# Side-chain swaps in a minibinder against ribosomal protein L22

The target is L22, a protein of the bacterial 50S ribosomal subunit.

Target sequence: MMSSKVMPRSKGLNLRCKPQMINRAAHRVRGMAVSDAILRLTSQNDKASRLLLKLLNEAIANAEHNLELPSASLFVSCINVGKGVAMKRFRPVMRGMAHKYKKRTTNVEIILGTGEANG

The binder is a 69-residue minibinder that lays two helices against it.

Starting design: PSEEDIARELFRPMREGFYEDVREQAREEGGMTREDIRELFRRVDRMMDRAWRIWRRAFLARRRRAAGQ

The two are predicted to dock like this:
């Protein structure tokens, strides 16, 4: 039986970009054909868009390699954005001294769909 | 300029953006060795080589749709 749950996907854990910035970029490409999404993310070329492009390319490569699905048939079905682990960091401010600060990270999952029902 | 040359120029800033991200990470963490940084650059290069092939196909497909209108 062909699985109805075979959907190409990729995950990025604890990405070094704030969840709000990732979600803003994700909103601009949700539901788009992957060809349009790739072009839009490249035109933005900010950190969030680059991280999404990385994940999108991984999902497309998985679809083409593992499922033999052409990228022309793929669209961005879902982008799940969640809070990752906050990283505690130190910034040098004086000789031998550092100030503690918190750097938020983001967990992202991109799930692709086909324009054609699998069946 | 060929469509290939146009595509390459439009995509090139993406790789440079990832390099800048690596440099920013290295500055913020402060403890990364030169080898750690080189490994991050190598990972960017491998990812960008794969992404370029997919991006180029998408770019040419979009141009073909626009030309058909």
């Amino acid at each position: 039986m062909m699985s109805s749950k075979v959907m190409p996907r990729s995950k990025g854990l604890n990405l070094r970009c704030k969840p709000q910035m990732i979600n803003r970029a994700a909103h601009r490409v949700r539901g788009m054909a992957v060809s349009d999404a790739i072009l839009r993310l490249t035109s933005q070329n900010d950190k969030a868009s680059r991280l999404l492009l990385k994940l999108l390319n991984e999902a497309i490569a998985n679809a083409e390699h593992n499922l033999e699905l052409p990228s022309a048939s793929l669209f961005v079905s879902c982008i799940n954005v969640g809070k990752g682990v906050a990283m505690k960091r130190f910034r040098p401010v004086m000789r031998g001294m550092a100030h503690k600060y918190k750097k938020r990270t983001t967990n992202v999952e991109i799930i692709l769909g086909t324009g054609e029902a699998n069946g | 300029p060929s469509e290939e040359d146009i595509a390459r120029e439009l995509f090139r800033p993406m790789r440079e953006g990832f390099y800048e991200d690596v440099r920013e990470q290295a500055r913020e963490e402060g403890g990364m060795t030169r080898e750690d940084i080189r490994e991050l650059f190598r990972r960017v290069d491998r990812m960008m080589d794969r992404a370029w092939r997919i991006w180029r196909r998408a770019f040419l497909a979009r141009r073909r749709r626009a030309a058909g209108q």

The site is mostly helical. It mixes the target's nonpolar I38, L39, L53 and I60 with polar T42 and N57 and charged K47, R50 and E64, while loops contribute R16 and N45.

Nothing here is measured: the structures are predictions, and each outcome comes from comparing them computationally. Every mutant makes one swap in the incumbent, the best design so far.

## D to F at position 21

Q: Is the mutant with D to F at position 21 predicted to improve on the incumbent?

A: No, it is a large step backward. In the starting design, D21 on the binder's first helix rests against the target's K47 and forms a salt bridge with its R50. With phenylalanine there, no reliable binding arrangement emerges. A likely reason is that a bulky, uncharged ring suits these positive side chains poorly. The binder keeps D21.

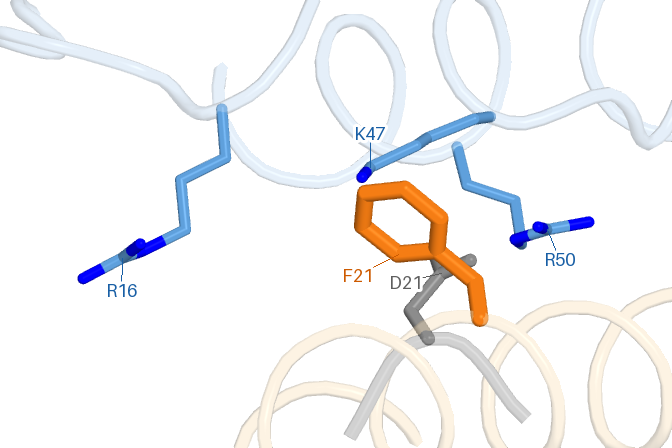
D to F at position 21, overlaid on the earlier design's pose near target R16, K47 and R50, with the old side chain gray, the new one orange and target residues blue. Here and below, any dashes link polar atoms that lie close in one sampled model; the text follows the consensus of the predictions, so the two can differ.

## Q to A at position 25

Q: Does Q to A at position 25 make the binder less effective in the prediction?

A: No, it is about equally effective. The binder's Q25, on the first helix, leans on the target's R16, whereas alanine makes no lasting contact. Elsewhere, binder F11 picks up target T42. The contact with R16 seems dispensable, but with nothing gained overall, the incumbent stays.

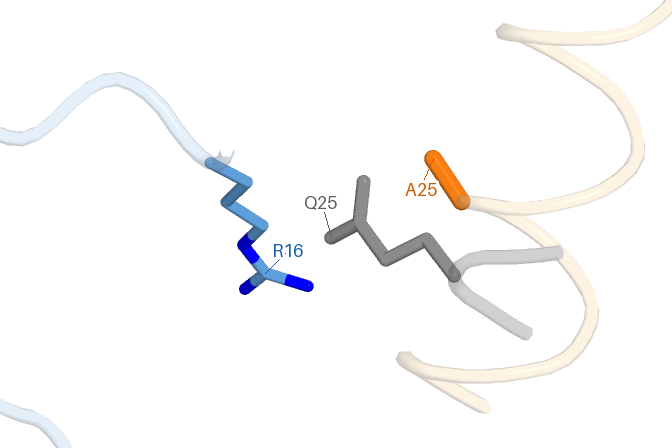
Q to A at position 25, shown with the target's R16.

## M to Q at position 14

Q: Is it correct to say that M to Q at position 14 outperforms the incumbent in predicted binding?

A: Correct, and by a wide margin. Both side chains reach from the first helix to the target's T42, N45, R50 and L53. These neighbors are mostly polar, so an amide plausibly suits them better than methionine's nonpolar chain.

The surrounding contacts also change. Binder L10 now meets target S43, and binder F11 meets target I38 and T42. Meanwhile, binder Q25 leaves target R16, and binder W55 gives up its contact with target I38 and its hydrogen bond to T42. This mutant becomes the incumbent.

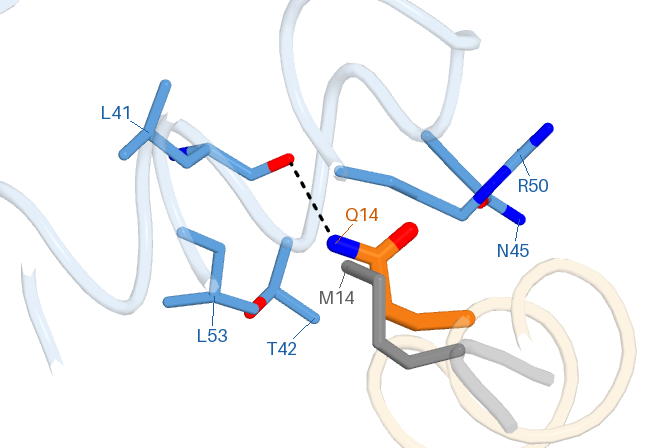
M to Q at position 14, among the target's L41, T42, N45, R50 and L53.

## I to Y at position 54

Q: Is I to Y at position 54 expected to increase affinity for the target?

A: No, a large decrease is expected. On the binder's second helix, I54 nestles among the target's S35, I38, I60 and S71. Tyrosine instead lies against target N57, I60 and E64, hydrogen-bonding to E64, and the binder shifts position.

Contacts form with the target's K47, R16 and R89, but binder L10 and F11 lose theirs. The ring is probably too large for the isoleucine's niche, and the new hydrogen bond does not compensate. I54 stays.

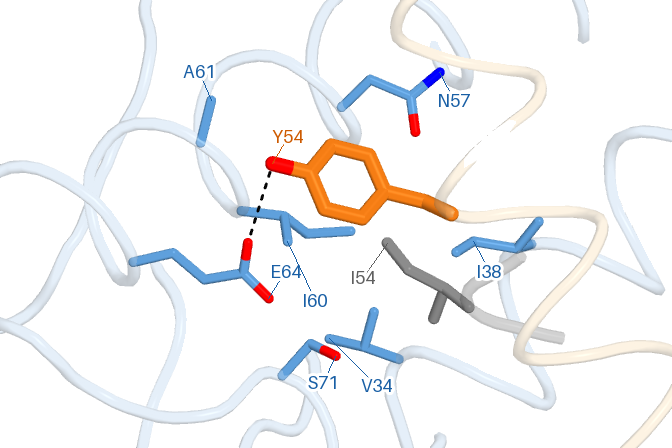
I to Y at position 54, with the target's V34, I38, N57, I60, A61, E64 and S71.

## L to E at position 60

Q: With L to E at position 60, is the binder predicted to be stronger or weaker than the incumbent?

A: Neither; it is about on par. At this position on the binder's second helix, neither leucine nor glutamate holds a contact with the target, which probably explains why the added charge matters so little. The swap is not kept.

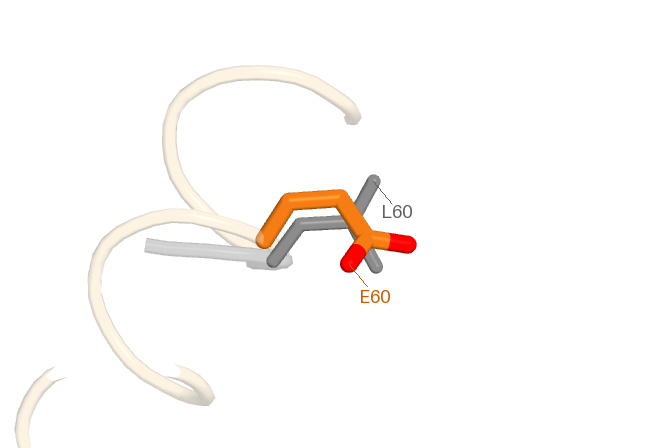
L to E at position 60, with no target residue near enough to draw.

## F to M at position 18

Q: Is the mutant with F to M at position 18 a predicted improvement?

A: No, it falls far behind. Methionine touches the same target residues as the first helix's F18, namely R50 and L53, but nearby contacts loosen. Binder L10 loses target S43, binder F11 loses target I38, and binder Q14 loses target R50. New contacts from binder A51 to target N57 and binder W55 to target I38 do not make up the difference.

A flat, rigid ring may support the arginine and leucine better than a flexible chain does. F18 is retained.

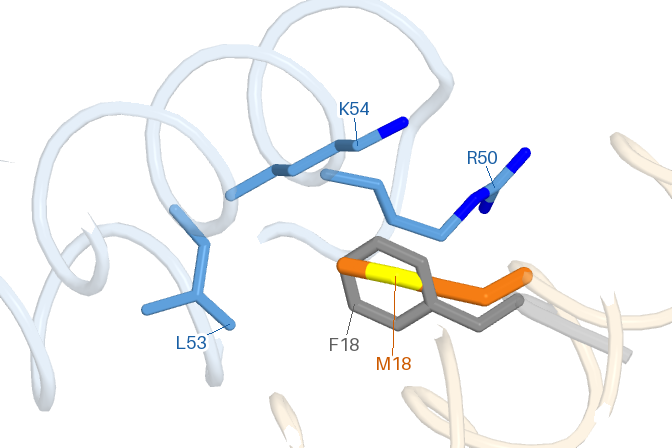
F to M at position 18, beside the target's R50, L53 and K54.

## P to R at position 13

Q: Does P to R at position 13 reduce the binder's predicted effectiveness?

A: No, it makes the binder more effective. P13, in the first helix, has a backbone hydrogen bond to the target's N45, while arginine only grazes that residue. Next door, binder Q14 gains a hydrogen bond to target R50 and loses contact with L53.

Arginine does so little directly that the benefit may come from removing proline, which lacks the backbone NH needed for regular helical bonding. The new incumbent carries R13 along with Q14.

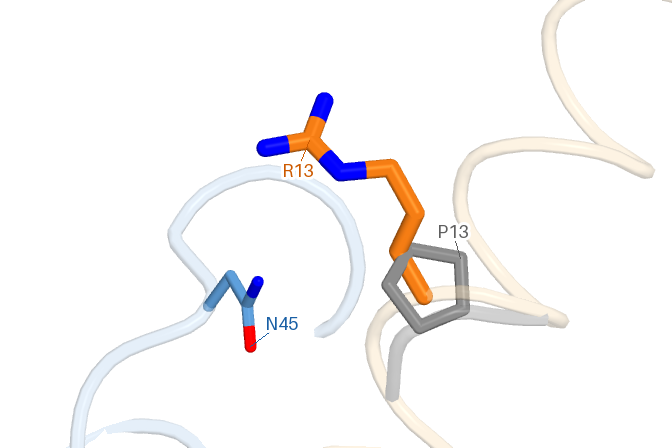
P to R at position 13, next to the target's N45.

## E to N at position 29

Q: Would it be correct to say that E to N at position 29 beats the incumbent in the prediction?

A: Incorrect; the two are on par. At the outset, the first helix's E29 forms salt bridges with target R16 and R89, but in the incumbent it has no persistent partner. Asparagine finds none either, so there is apparently little to lose. Binder Q14 adds a hydrogen bond to the backbone of target Q44, to no clear benefit. E29 remains.

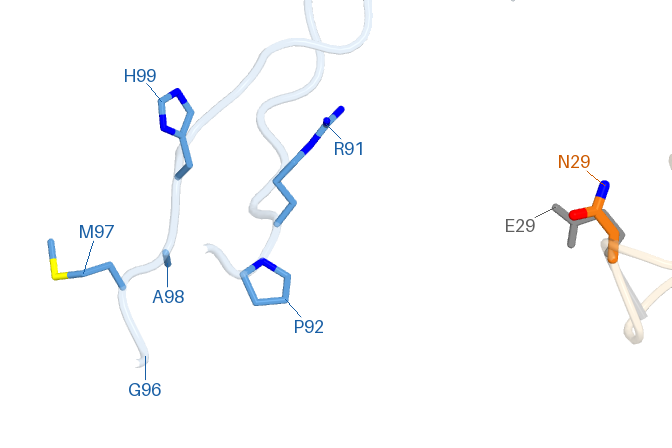
E to N at position 29, with the target's R91, P92, G96, M97, A98 and H99.

## Q to E at position 14

Q: Should Q to E at position 14 be expected to raise affinity?

A: No, a steep drop is expected. The incumbent's Q14 fits against target T42, N45 and R50, hydrogen-bonding to R50 and to the backbone of L41. With glutamate, the binder has no dependable modelled placement.

An acid might look attractive beside an arginine. However, glutamate cannot donate a hydrogen bond to a backbone carbonyl as glutamine can, and partly burying its charge is probably costly. Q14 stays.

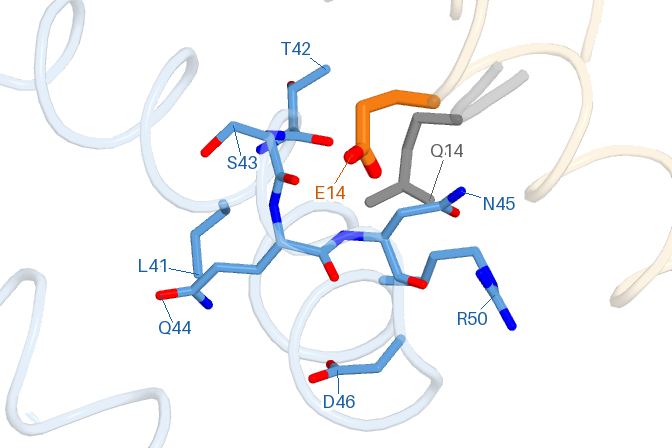
Q to E at position 14, overlaid on the earlier design's pose among target L41, T42, S43, Q44, N45, D46 and R50.

## F to Y at position 11

Q: Does F to Y at position 11 give a stronger or weaker predicted binder?

A: Weaker. Either ring reaches from the first helix to the target's I38 and T42. With tyrosine, binder R13 gains a backbone hydrogen bond to target N45, while binder Q14 loses its hydrogen bond to target R50. The added hydroxyl finds no bonding partner on the target and may sit poorly on this largely nonpolar patch. The incumbent keeps F11.

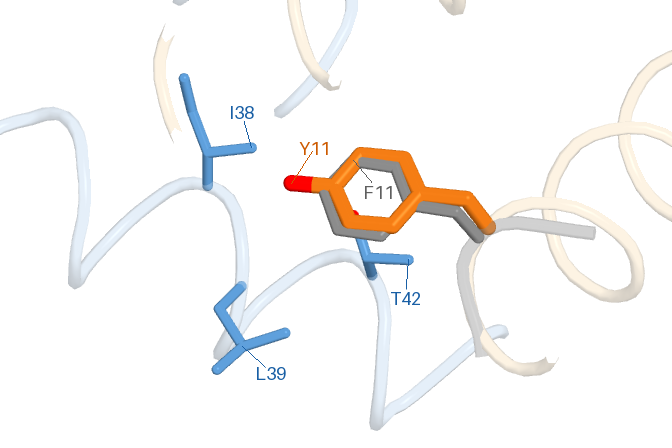
F to Y at position 11, against the target's I38, L39 and T42.

## Q to H at position 14

Q: Is Q to H at position 14 predicted to be an advance on the incumbent?

A: No, it is roughly equal. Histidine keeps the contacts with target T42, N45 and R50 and adds S49. It hydrogen-bonds to target N45 and the backbone of T42, in place of glutamine's bonds to R50 and the backbone of L41. Binder R13 also gains a backbone bond to target N45.

Taken with methionine and glutamate, this suggests that the position favors a neutral, polar hydrogen-bond donor, with some freedom in its partners. Q14 is retained.

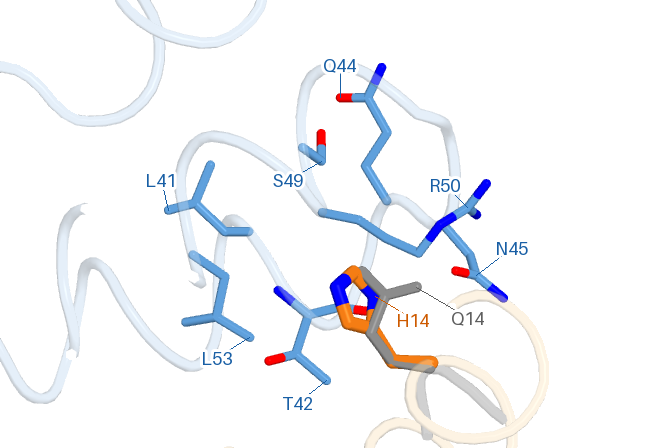
Q to H at position 14, surrounded by the target's L41, T42, Q44, N45, S49, R50 and L53.

## R to Q at position 50

Q: Does R to Q at position 50 of the binder make it less effective, as modelled?

A: No, it is about as effective. The binder's own R50, on the second helix, lies against target N57 and A61 and forms a salt bridge with E64. Glutamine merely brushes target N57, I60 and A61, while binder Q14 gains a bond to the backbone of target Q44. The salt bridge seems to add little, perhaps because water competes for both charges. The incumbent is unchanged.

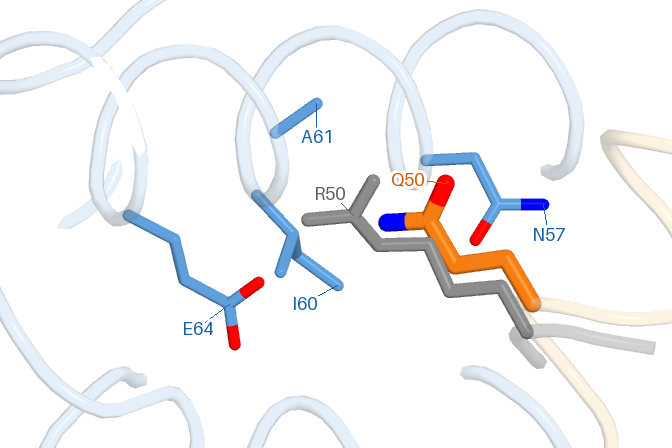
R to Q at binder position 50, facing the target's N57, I60, A61 and E64.

## R to E at position 13

Q: Is it correct that R to E at position 13 outdoes the incumbent in predicted binding?

A: Incorrect; performance is similar. Like arginine, glutamate makes only glancing contact with target N45. Since opposite charges fare alike, the earlier gain here more likely reflects the loss of proline than any attraction from arginine. R13 stays.

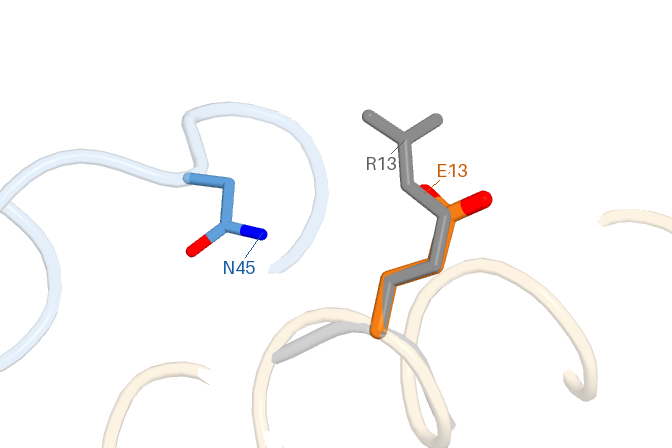
R to E at position 13, near the target's N45.

## I to L at position 54

Q: Is an increase in affinity expected from I to L at position 54?

A: No, essentially no change is expected. Leucine occupies the same niche among target S35, I38, I60 and S71. Elsewhere, binder Q14 trades its contact with target N45 for a bond to the backbone of Q44. Set beside tyrosine, this suggests that size and nonpolar character matter more here than branching. I54 remains.

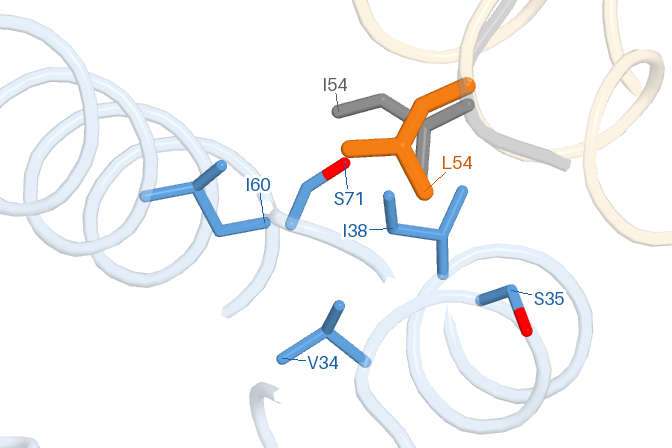
I to L at position 54, among the target's V34, S35, I38, I60 and S71.

## D to Y at position 21

Q: Is the mutant with D to Y at position 21 predicted to bind more strongly or more weakly than the incumbent?

A: Much more weakly. The incumbent's D21 rests on target R50 and pairs with its charge. Tyrosine, like phenylalanine, leaves the binder without a trustworthy docked position, so a hydroxyl appears to be no substitute for the carboxylate. Both swaps remove charge and add bulk, and those effects cannot be separated. D21 is kept.

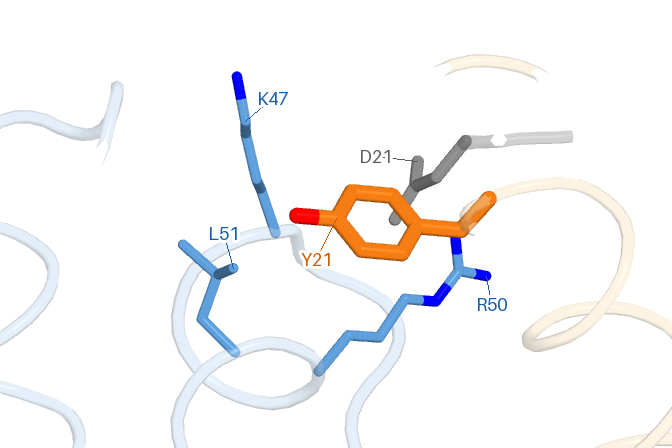
D to Y at position 21, overlaid on the earlier design's pose near target K47, R50 and L51.

## M to Y at position 32

Q: Does M to Y at position 32 come out as a predicted improvement?

A: No, it is roughly level. M32 sits in the loop between the binder's helices, and neither it nor tyrosine engages the target consistently. Binder Q14 gains the bond to the backbone of target Q44, again without evident benefit. The incumbent stands.

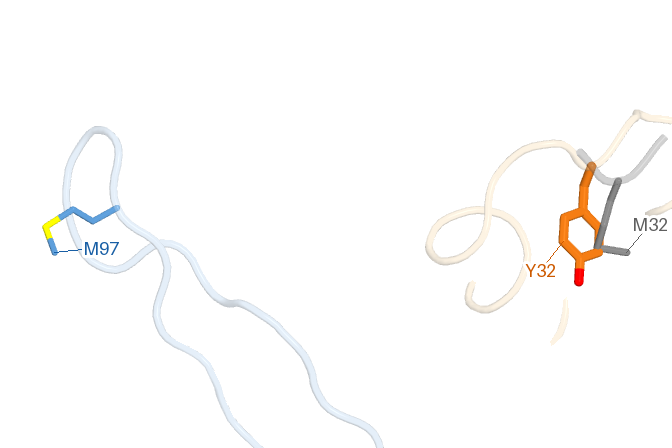
M to Y at position 32, with the target's M97.

## M to Q at position 32

Q: Is M to Q at position 32 predicted to make the binder less effective?

A: No, it is about equally effective. Glutamine, like methionine, forms no stable contact with the target from this loop. Binder Q14 bonds to the backbone of target Q44 and lets go of N45. Nonpolar, aromatic and polar residues fare alike at position 32, presumably because it lies outside the interface. M32 stays.

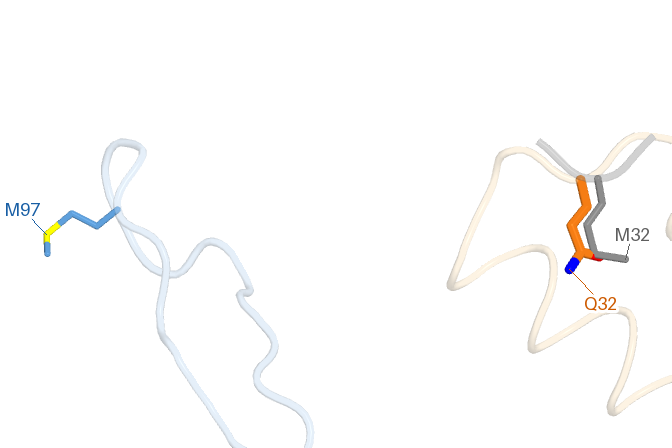
M to Q at position 32, with the target's M97.

## The resulting design

The best design carries two swaps, M to Q at position 14 and P to R at position 13. It is predicted to bind far better than the starting design, with a confidently modelled interface.

Final sequence: PSEEDIARELFRRQREGFYEDVREQAREEGGMTREDIRELFRRVDRMMDRAWRIWRRAFLARRRRAAGQ

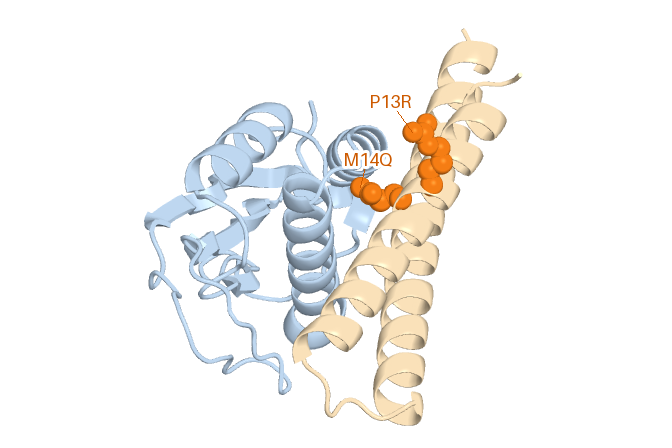
The whole final complex, with the target pale blue, the binder pale orange and the side chains that differ from the start as orange spheres.

## What this target wants from a binder

On the binder's first helix, the predictions favor a neutral hydrogen-bond donor, glutamine or histidine, at position 14, facing target T42, N45 and R50. They favor phenylalanine at 11 against target I38 and T42, phenylalanine at 18 against target R50 and L53, and aspartate at 21 to pair with that same arginine. Position 13 accepts either charge and appears best without proline.

On the second helix, they favor a medium-sized aliphatic residue, isoleucine or leucine, at position 54, among target S35, I38, I60 and S71. Binder M47, M48, A51 and W55 also line the modelled interface, as does L10 on the first helix, but none is tested here. Binder positions 25, 29, 32, 50 and 60 tolerate the swaps tried without improving.

The predictions argue against aromatic rings at 21, glutamate or methionine at 14, methionine at 18, and tyrosine at 11 or 54.